The target is a UPF0033 domain-containing protein from an Alphaproteobacteria bacterium. Its site is a mostly helical surface, bordered by strand and loop residues, and the binder is an antibody Fv. All structures and binding outcomes here come from evaluating computed models, not from measurement.

Target sequence: MASKSDICSAELNVTGHKCPVPVLRVRRCLERMMKGAILKVLATDPMTQIDIPHFCQQSGHDLMEMSQKDDVFVFLIKKAGE

Starting Fv: VH: QVQLQESGPGLVKPSETLSLTCTVSGFSIRSGVVHWVRQAPGKGLEWLGVIAGSGTTYYNTPFTSRLTISVDTSKNQFSLKLSSVTAADTAVYYCARDYLGVITHWGQGTLVTVSS VL: EIVLTQSPDFQSVTPKEKVTITCRASQSISTNLHWYQQKPDQSPKLLIKHASTLMSGIPSRFSGSGSGTDFTLTINSLEAEDAATYYCQQSYDRPFTFGQGTKLEIK

In silico complex, binder last:
Amino acid sequence: MASKSDICSAELNVTGHKCPVPVLRVRRCLERMMKGAILKVLATDPMTQIDIPHFCQQSGHDLMEMSQKDDVFVFLIKKAGE
Amino acid sequence: QVQLQESGPGLVKPSETLSLTCTVSGFSIRSGVVHWVRQAPGKGLEWLGVIAGSGTTYYNTPFTSRLTISVDTSKNQFSLKLSSVTAADTAVYYCARDYLGVITHWGQGTLVTVSS
Amino acid sequence: EIVLTQSPDFQSVTPKEKVTITCRASQSISTNLHWYQQKPDQSPKLLIKHASTLMSGIPSRFSGSGSGTDFTLTINSLEAEDAATYYCQQSYDRPFTFGQGTKLEIK
Repeated sequence: MASKSDICSAELNVTGHKCPVPVLRVRRCLERMMKGAILKVLATDPMTQIDIPHFCQQSGHDLMEMSQKDDVFVFLIKKAGE
Repeated sequence: QVQLQESGPGLVKPSETLSLTCTVSGFSIRSGVVHWVRQAPGKGLEWLGVIAGSGTTYYNTPFTSRLTISVDTSKNQFSLKLSSVTAADTAVYYCARDYLGVITHWGQGTLVTVSS
Repeated sequence: EIVLTQSPDFQSVTPKEKVTITCRASQSISTNLHWYQQKPDQSPKLLIKHASTLMSGIPSRFSGSGSGTDFTLTINSLEAEDAATYYCQQSYDRPFTFGQGTKLEIK
């Protein structure tokens, strides 16, 4: 069983990538994670502000936070199954 | 001070192409997302599509064959072209800024009339 | 496509009264529902995001509630300047859609 700190600190950097790559990589990363784990995603394609929330809604994952620092968007996603 | 300003010809002949620009300021265009929305006189709001500063677009289904939305980051501009227009395309056209998934700021709108 | 149905289409209201406008979605949209005010010859203005979050600079007499399919915009004590058309809009799925609008007039 993965430790909670590893799950909460998992990070996926998709900066520099354009749609659909960021969402595809987020999906693949979450498929490998345990239920309740939290994935931090870093992206630069502004369309991720629409695409990642949409993916979370359709897949049942919990988008806990979406924010922006400079030109980098940050998403915290909890894997479904809390 | 987010600002958006639509511009373009107010009159377009049937079968021709409607062409509009949206000049933006107060946010980084490279990290920007802009929606295009229109409103026929006396009617409600109709979503046309969305574009990111990266150039990625999504179009509302009825418009996929006629609508092109584009961005020129060097000019701080988004553009809309709608081909083969008819009187049904007469409307006020808005560009509007999306921030974190919400349309937060609207341009003033520009009326385009399609008439002979 | 997600259809948003507002009720009522039109309402004439006495100042200082409470006004309730509803928006019903054709499927669950969680809290991805936003409210806009549009005065004559003006562009829409965002009042409330995510069903209930009041935007900065919007009077506290405005509030929103709901999740899933049923949403409500409330104006707790109507002022003359609130005469406008109100739209709900969903950002849950593309194409993004608006309700047909609710026009408020002052008696």

The prefixes H: and L: mark heavy- and light-chain residues, numbered sequentially along each chain; target residues have no prefix. In the starting model, CDR-H2 covers P46 and M47, CDR-H3 reaches Q49 and the strand from M66 to Q68, and CDR-L3 meets I50, D51, H54 and Q57. Each mutant is built from and compared with the best design so far, called the parent.

H:G32R adds a long, cationic side chain to a CDR-H1 glycine that only grazes P46. Against the target, the mutant is predicted to perform worse than the parent. It yields no reliable pose, so contacts cannot explain the result, though the loop may need glycine's small size or flexibility.

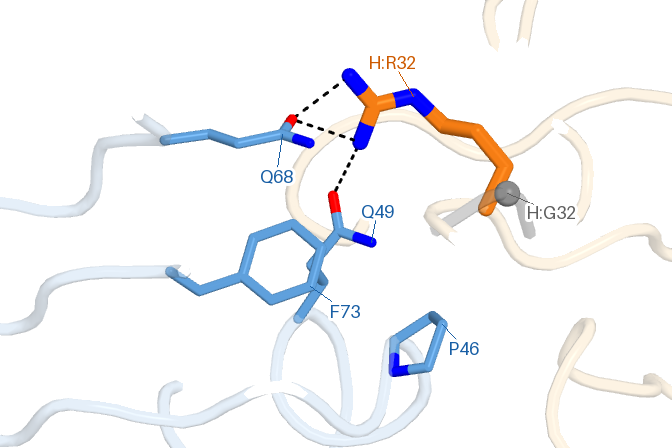
H:G32R is shown near P46, Q49, Q68 and F73, with the old residue gray, the new one orange and target residues blue. In every panel, a dashed line is a polar contact in that particular model; the text counts only contacts that most of the models share.

H:D98T replaces a CDR-H3 aspartate in marginal contact with I50. With this mutation, predicted binding weakens sharply. The Fv cannot be placed with confidence. Since the aspartate contributes so little direct contact, its role may be to support the loop's shape.

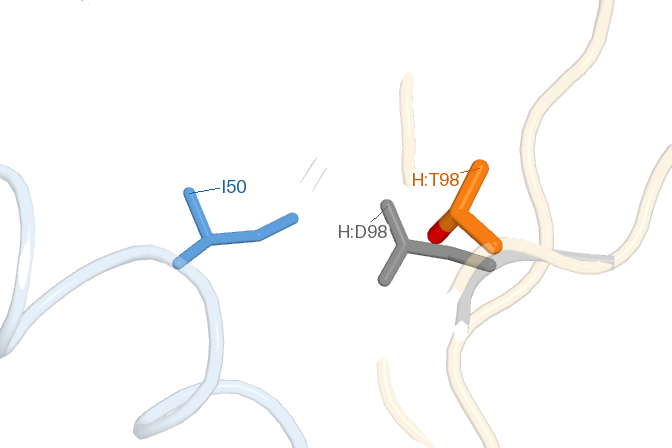
H:D98T is overlaid on the parent's pose beside I50.

L:Y92F removes the hydroxyl from a CDR-L3 tyrosine that rests against Q57. Binding is expected to increase, and the mutant becomes the parent. Phenylalanine keeps the Q57 contact, suggesting that nonpolar packing is sufficient here and the hydroxyl is dispensable.

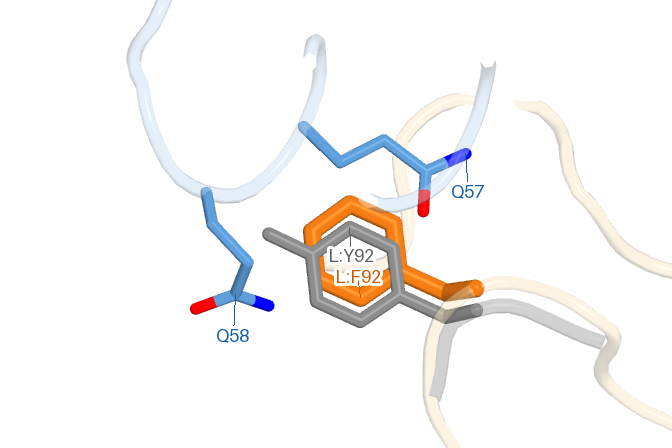
L:Y92F is shown with Q57 and Q58.

H:Y58M changes a CDR-H2 tyrosine that lies against M47 and D51 and hydrogen-bonds to the latter. The mutant performs worse than the parent in the prediction. Methionine touches M47 and I50 but leaves D51. Its flexible, nonpolar side chain apparently cannot make up for a hydrogen bond to the carboxylate.

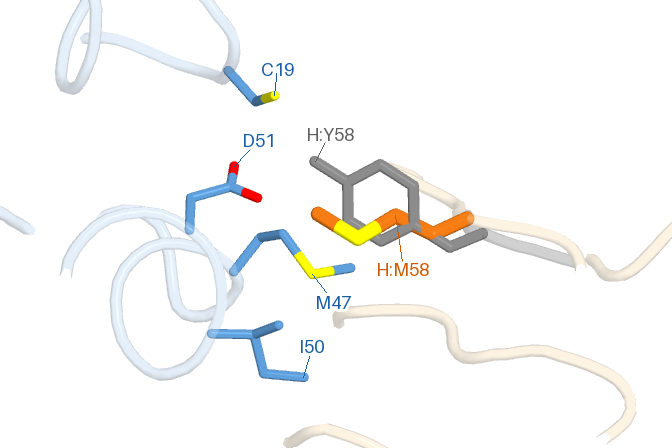
H:Y58M is shown with C19, M47, I50 and D51.

H:Y58L puts a branched aliphatic residue in place of the same tyrosine, the partner of M47 and D51. With leucine, modelled binding weakens. The position retains only M47, although L:R94 gains a contact with the target's H54. Losing the interaction with D51 is again the likely cost.

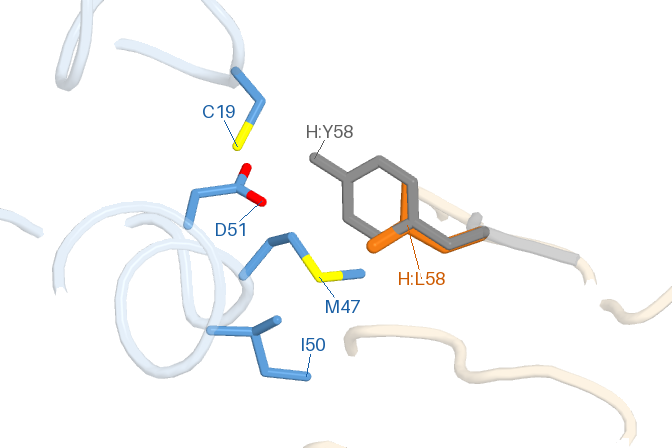
H:Y58L appears among C19, M47, I50 and D51.

H:T56I replaces a CDR-H2 threonine that sits against C19 and M47. Binding is expected to fall far below that of the parent. Isoleucine contacts P46 and M47 in a shifted pose: H:V33 leaves P46, H:A52 moves from P46 and M47 to Q49 and I50, and H:R30 gains a backbone hydrogen bond to Q49. The larger, wholly nonpolar side chain probably does not fit the original arrangement.

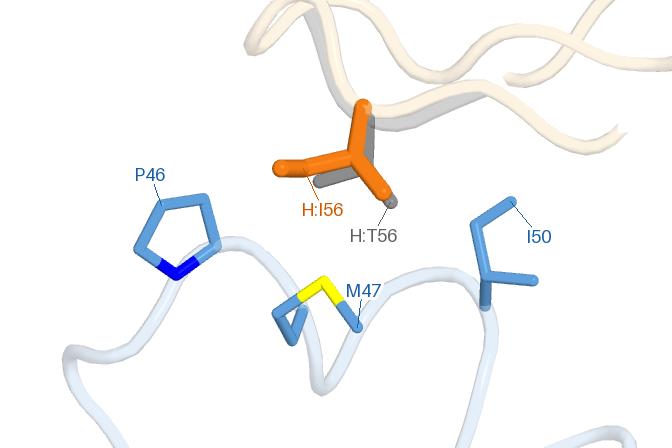
H:T56I is shown with P46, M47 and I50, with the parent overlaid on the mutant's pose.

H:L100D alters a CDR-H3 leucine that packs against M66 and S67 and makes a backbone hydrogen bond to Q49. The mutant is predicted to perform much worse than the parent. Aspartate keeps only the M66 contact, while H:T56 trades its C19 contact for a hydrogen bond to D45. A short, charged group is probably costly to bury where leucine covers the strand.

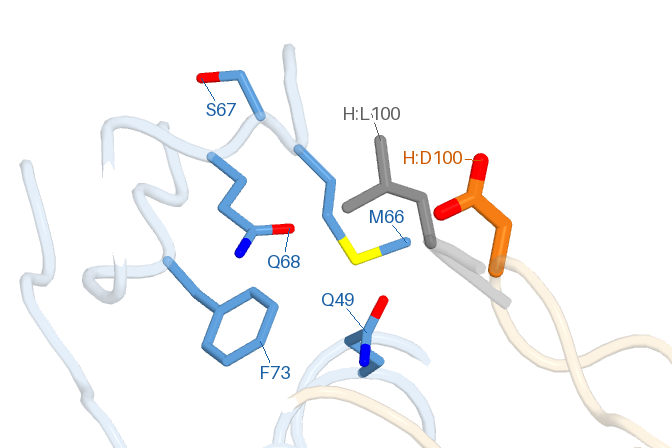
H:L100D is shown with Q49, M66, S67, Q68 and F73.

H:A52F enlarges a CDR-H2 alanine that touches P46 and M47. With this mutation, computed binding weakens greatly. No dependable pose emerges, but a plausible inference is that the space against these two residues is too tight for a phenyl ring.

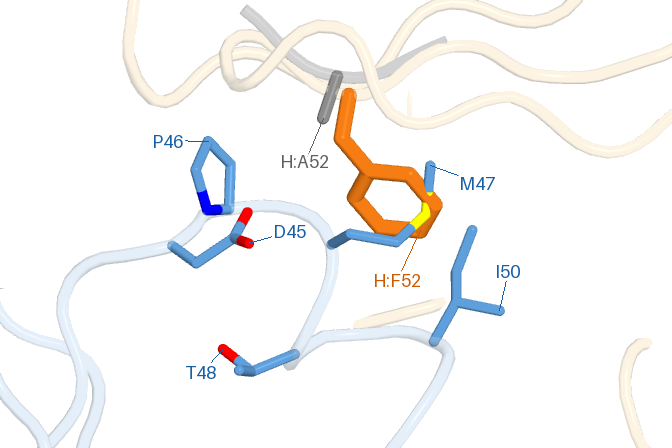
H:A52F is overlaid on the parent's pose near D45, P46, M47, T48 and I50.

H:A52S + L:F92A changes both the alanine against P46 and M47 and the phenylalanine against Q57. Binding is expected to rise relative to the parent, and both mutations are carried forward. Each position keeps its partners, and L:S28 in CDR-L1 gains a backbone hydrogen bond to Q57. Removing the ring may let the light chain settle closer, but neither mutation can be credited alone.

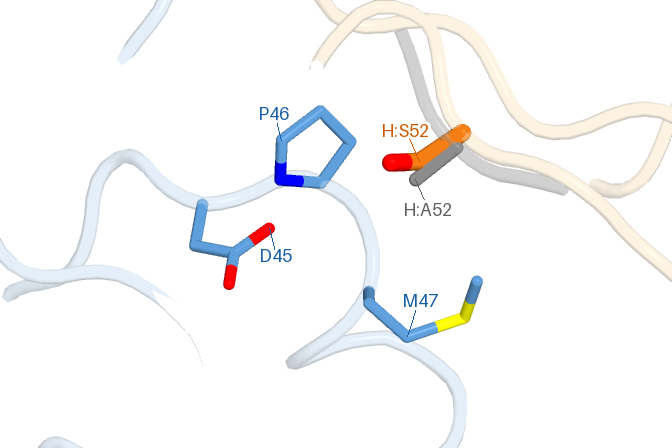
The H:A52S mutation is shown with D45, P46 and M47.

H:Y58F removes the hydroxyl from the tyrosine that contacts M47 and hydrogen-bonds to D51. In the prediction, the mutant fares far worse than the parent. Phenylalanine makes no consistent target contact. H:D98 now packs against I50, but H:S52 loses M47, H:T56 loses C19, and H:S54 loses its hydrogen bond to D45. The hydroxyl therefore seems to anchor both the ring and the surrounding loop.

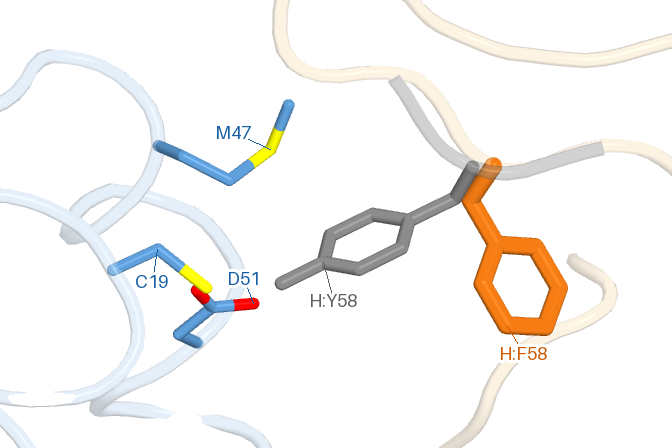
H:Y58F is shown with C19, M47 and D51.

L:A92Y returns the starting tyrosine to the position where alanine touches Q57. With it, predicted binding weakens. Tyrosine also contacts Q57, but the backbone hydrogen bond between L:S28 and Q57 disappears. This fits the idea that a bulky ring hinders the approach of CDR-L1.

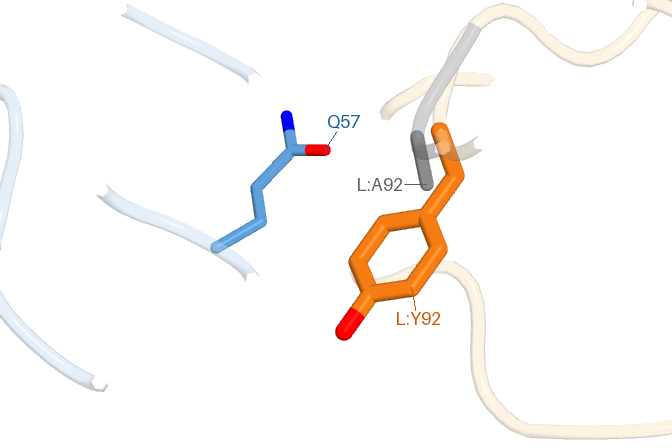
L:A92Y is shown beside Q57.

H:V33P replaces a CDR-H1 valine that lies against P46 and I50 in the parent. Binding is expected to decrease steeply. The complex has no reliable pose to inspect. Proline restricts the backbone and lacks an amide hydrogen, so it may distort the base of the loop.

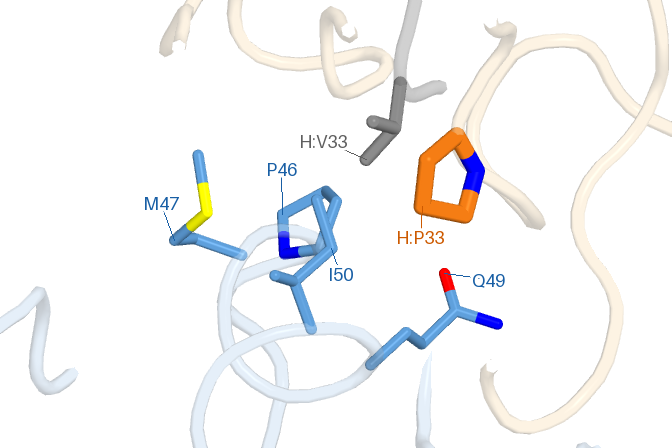
H:V33P is shown with P46, M47, Q49 and I50.

H:V50I adds one carbon to a CDR-H2 valine in contact with the target's I50. The mutant is computed to perform worse than the parent. Isoleucine touches the same residue and no other interaction changes, so the contacts leave the decline unexplained.

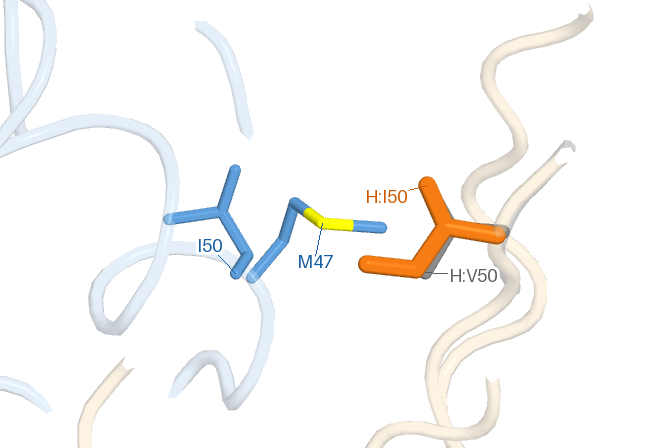
H:V50I is shown with the target's M47 and I50.

L:A92V puts a small, branched side chain in place of the alanine against Q57. With valine, predicted binding improves, and the mutant becomes the parent. Valine keeps Q57 and adds a backbone hydrogen bond to the target's H54, although L:D93 stops packing on that histidine and H:S54 loses its bond to D45. Branching may hold the backbone in a favorable position without the bulk of a ring.

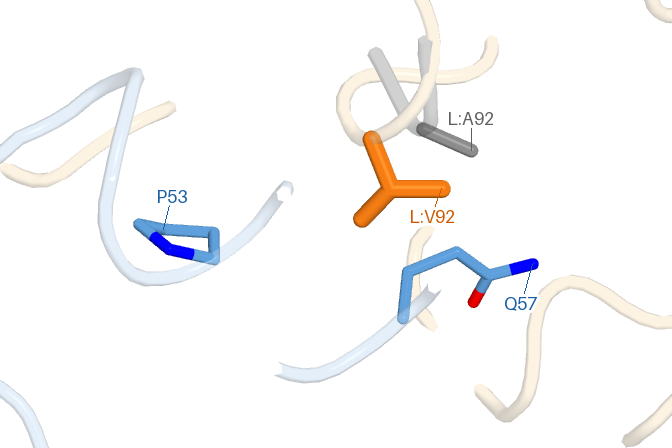
L:A92V is shown with P53 and Q57.

H:Y58M + H:G101R changes the tyrosine that engages M47 and D51 together with a CDR-H3 glycine that brushes Q49 and M66. Binding is expected to drop far below that of the parent. No pose can be assigned with confidence. H:Y58M alone is unfavorable in an earlier parent, and arginine may add crowding, but its share cannot be separated.

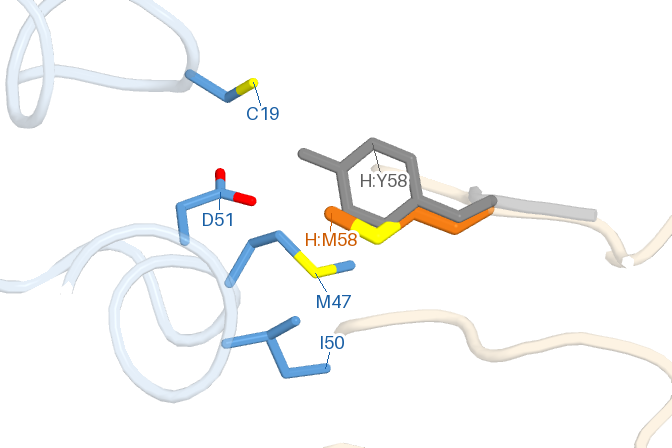
The H:Y58M mutation of the pair is shown with C19, M47, I50 and D51.

The best design overall is H:A52S + L:Y92V relative to the starting Fv. It is predicted to bind far better than the start, and its interface is modelled with confidence.

Final Fv: VH: QVQLQESGPGLVKPSETLSLTCTVSGFSIRSGVVHWVRQAPGKGLEWLGVISGSGTTYYNTPFTSRLTISVDTSKNQFSLKLSSVTAADTAVYYCARDYLGVITHWGQGTLVTVSS VL: EIVLTQSPDFQSVTPKEKVTITCRASQSISTNLHWYQQKPDQSPKLLIKHASTLMSGIPSRFSGSGSGTDFTLTINSLEAEDAATYYCQQSVDRPFTFGQGTKLEIK

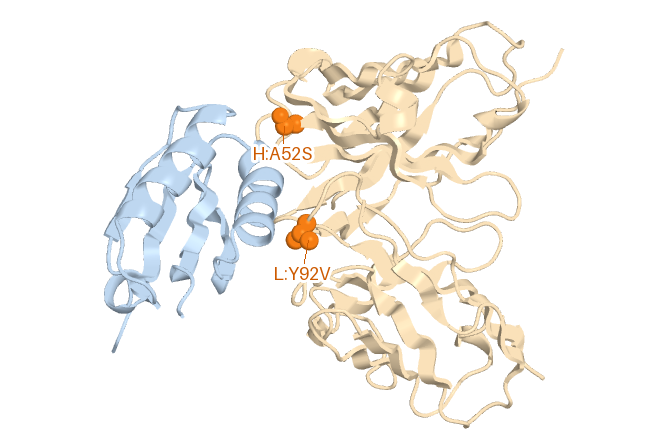
The final complex is shown with the target pale blue, the binder pale orange and the side chains that differ from the start as orange spheres.

The predictions favor a binder that covers the nonpolar patch of P46, M47 and I50 with compact side chains at H:V33, H:S52 and H:T56, joined by the ring of L:F96. Beside this patch, D51 takes a salt bridge from L:R94 and a hydrogen bond from H:Y58, where tyrosine is preferred over methionine, leucine and phenylalanine. The strand surface of M66, S67 and F73 suits the hydrophobic H:L100, which also makes a backbone hydrogen bond to Q49. Against Q57, the preferred residue is the small, branched L:V92, accompanied by hydrogen bonds from its backbone to the target's H54, from L:S28 to Q57 and from L:D93 to Q58.

The predictions disfavor larger hydrophobic residues at H:V50, H:S52 and H:T56, a negative charge at H:L100, proline at H:V33, and any loss of the H:Y58 hydroxyl. They also favor keeping H:G32 and H:D98, since even residues that hardly touch the target can be costly to replace.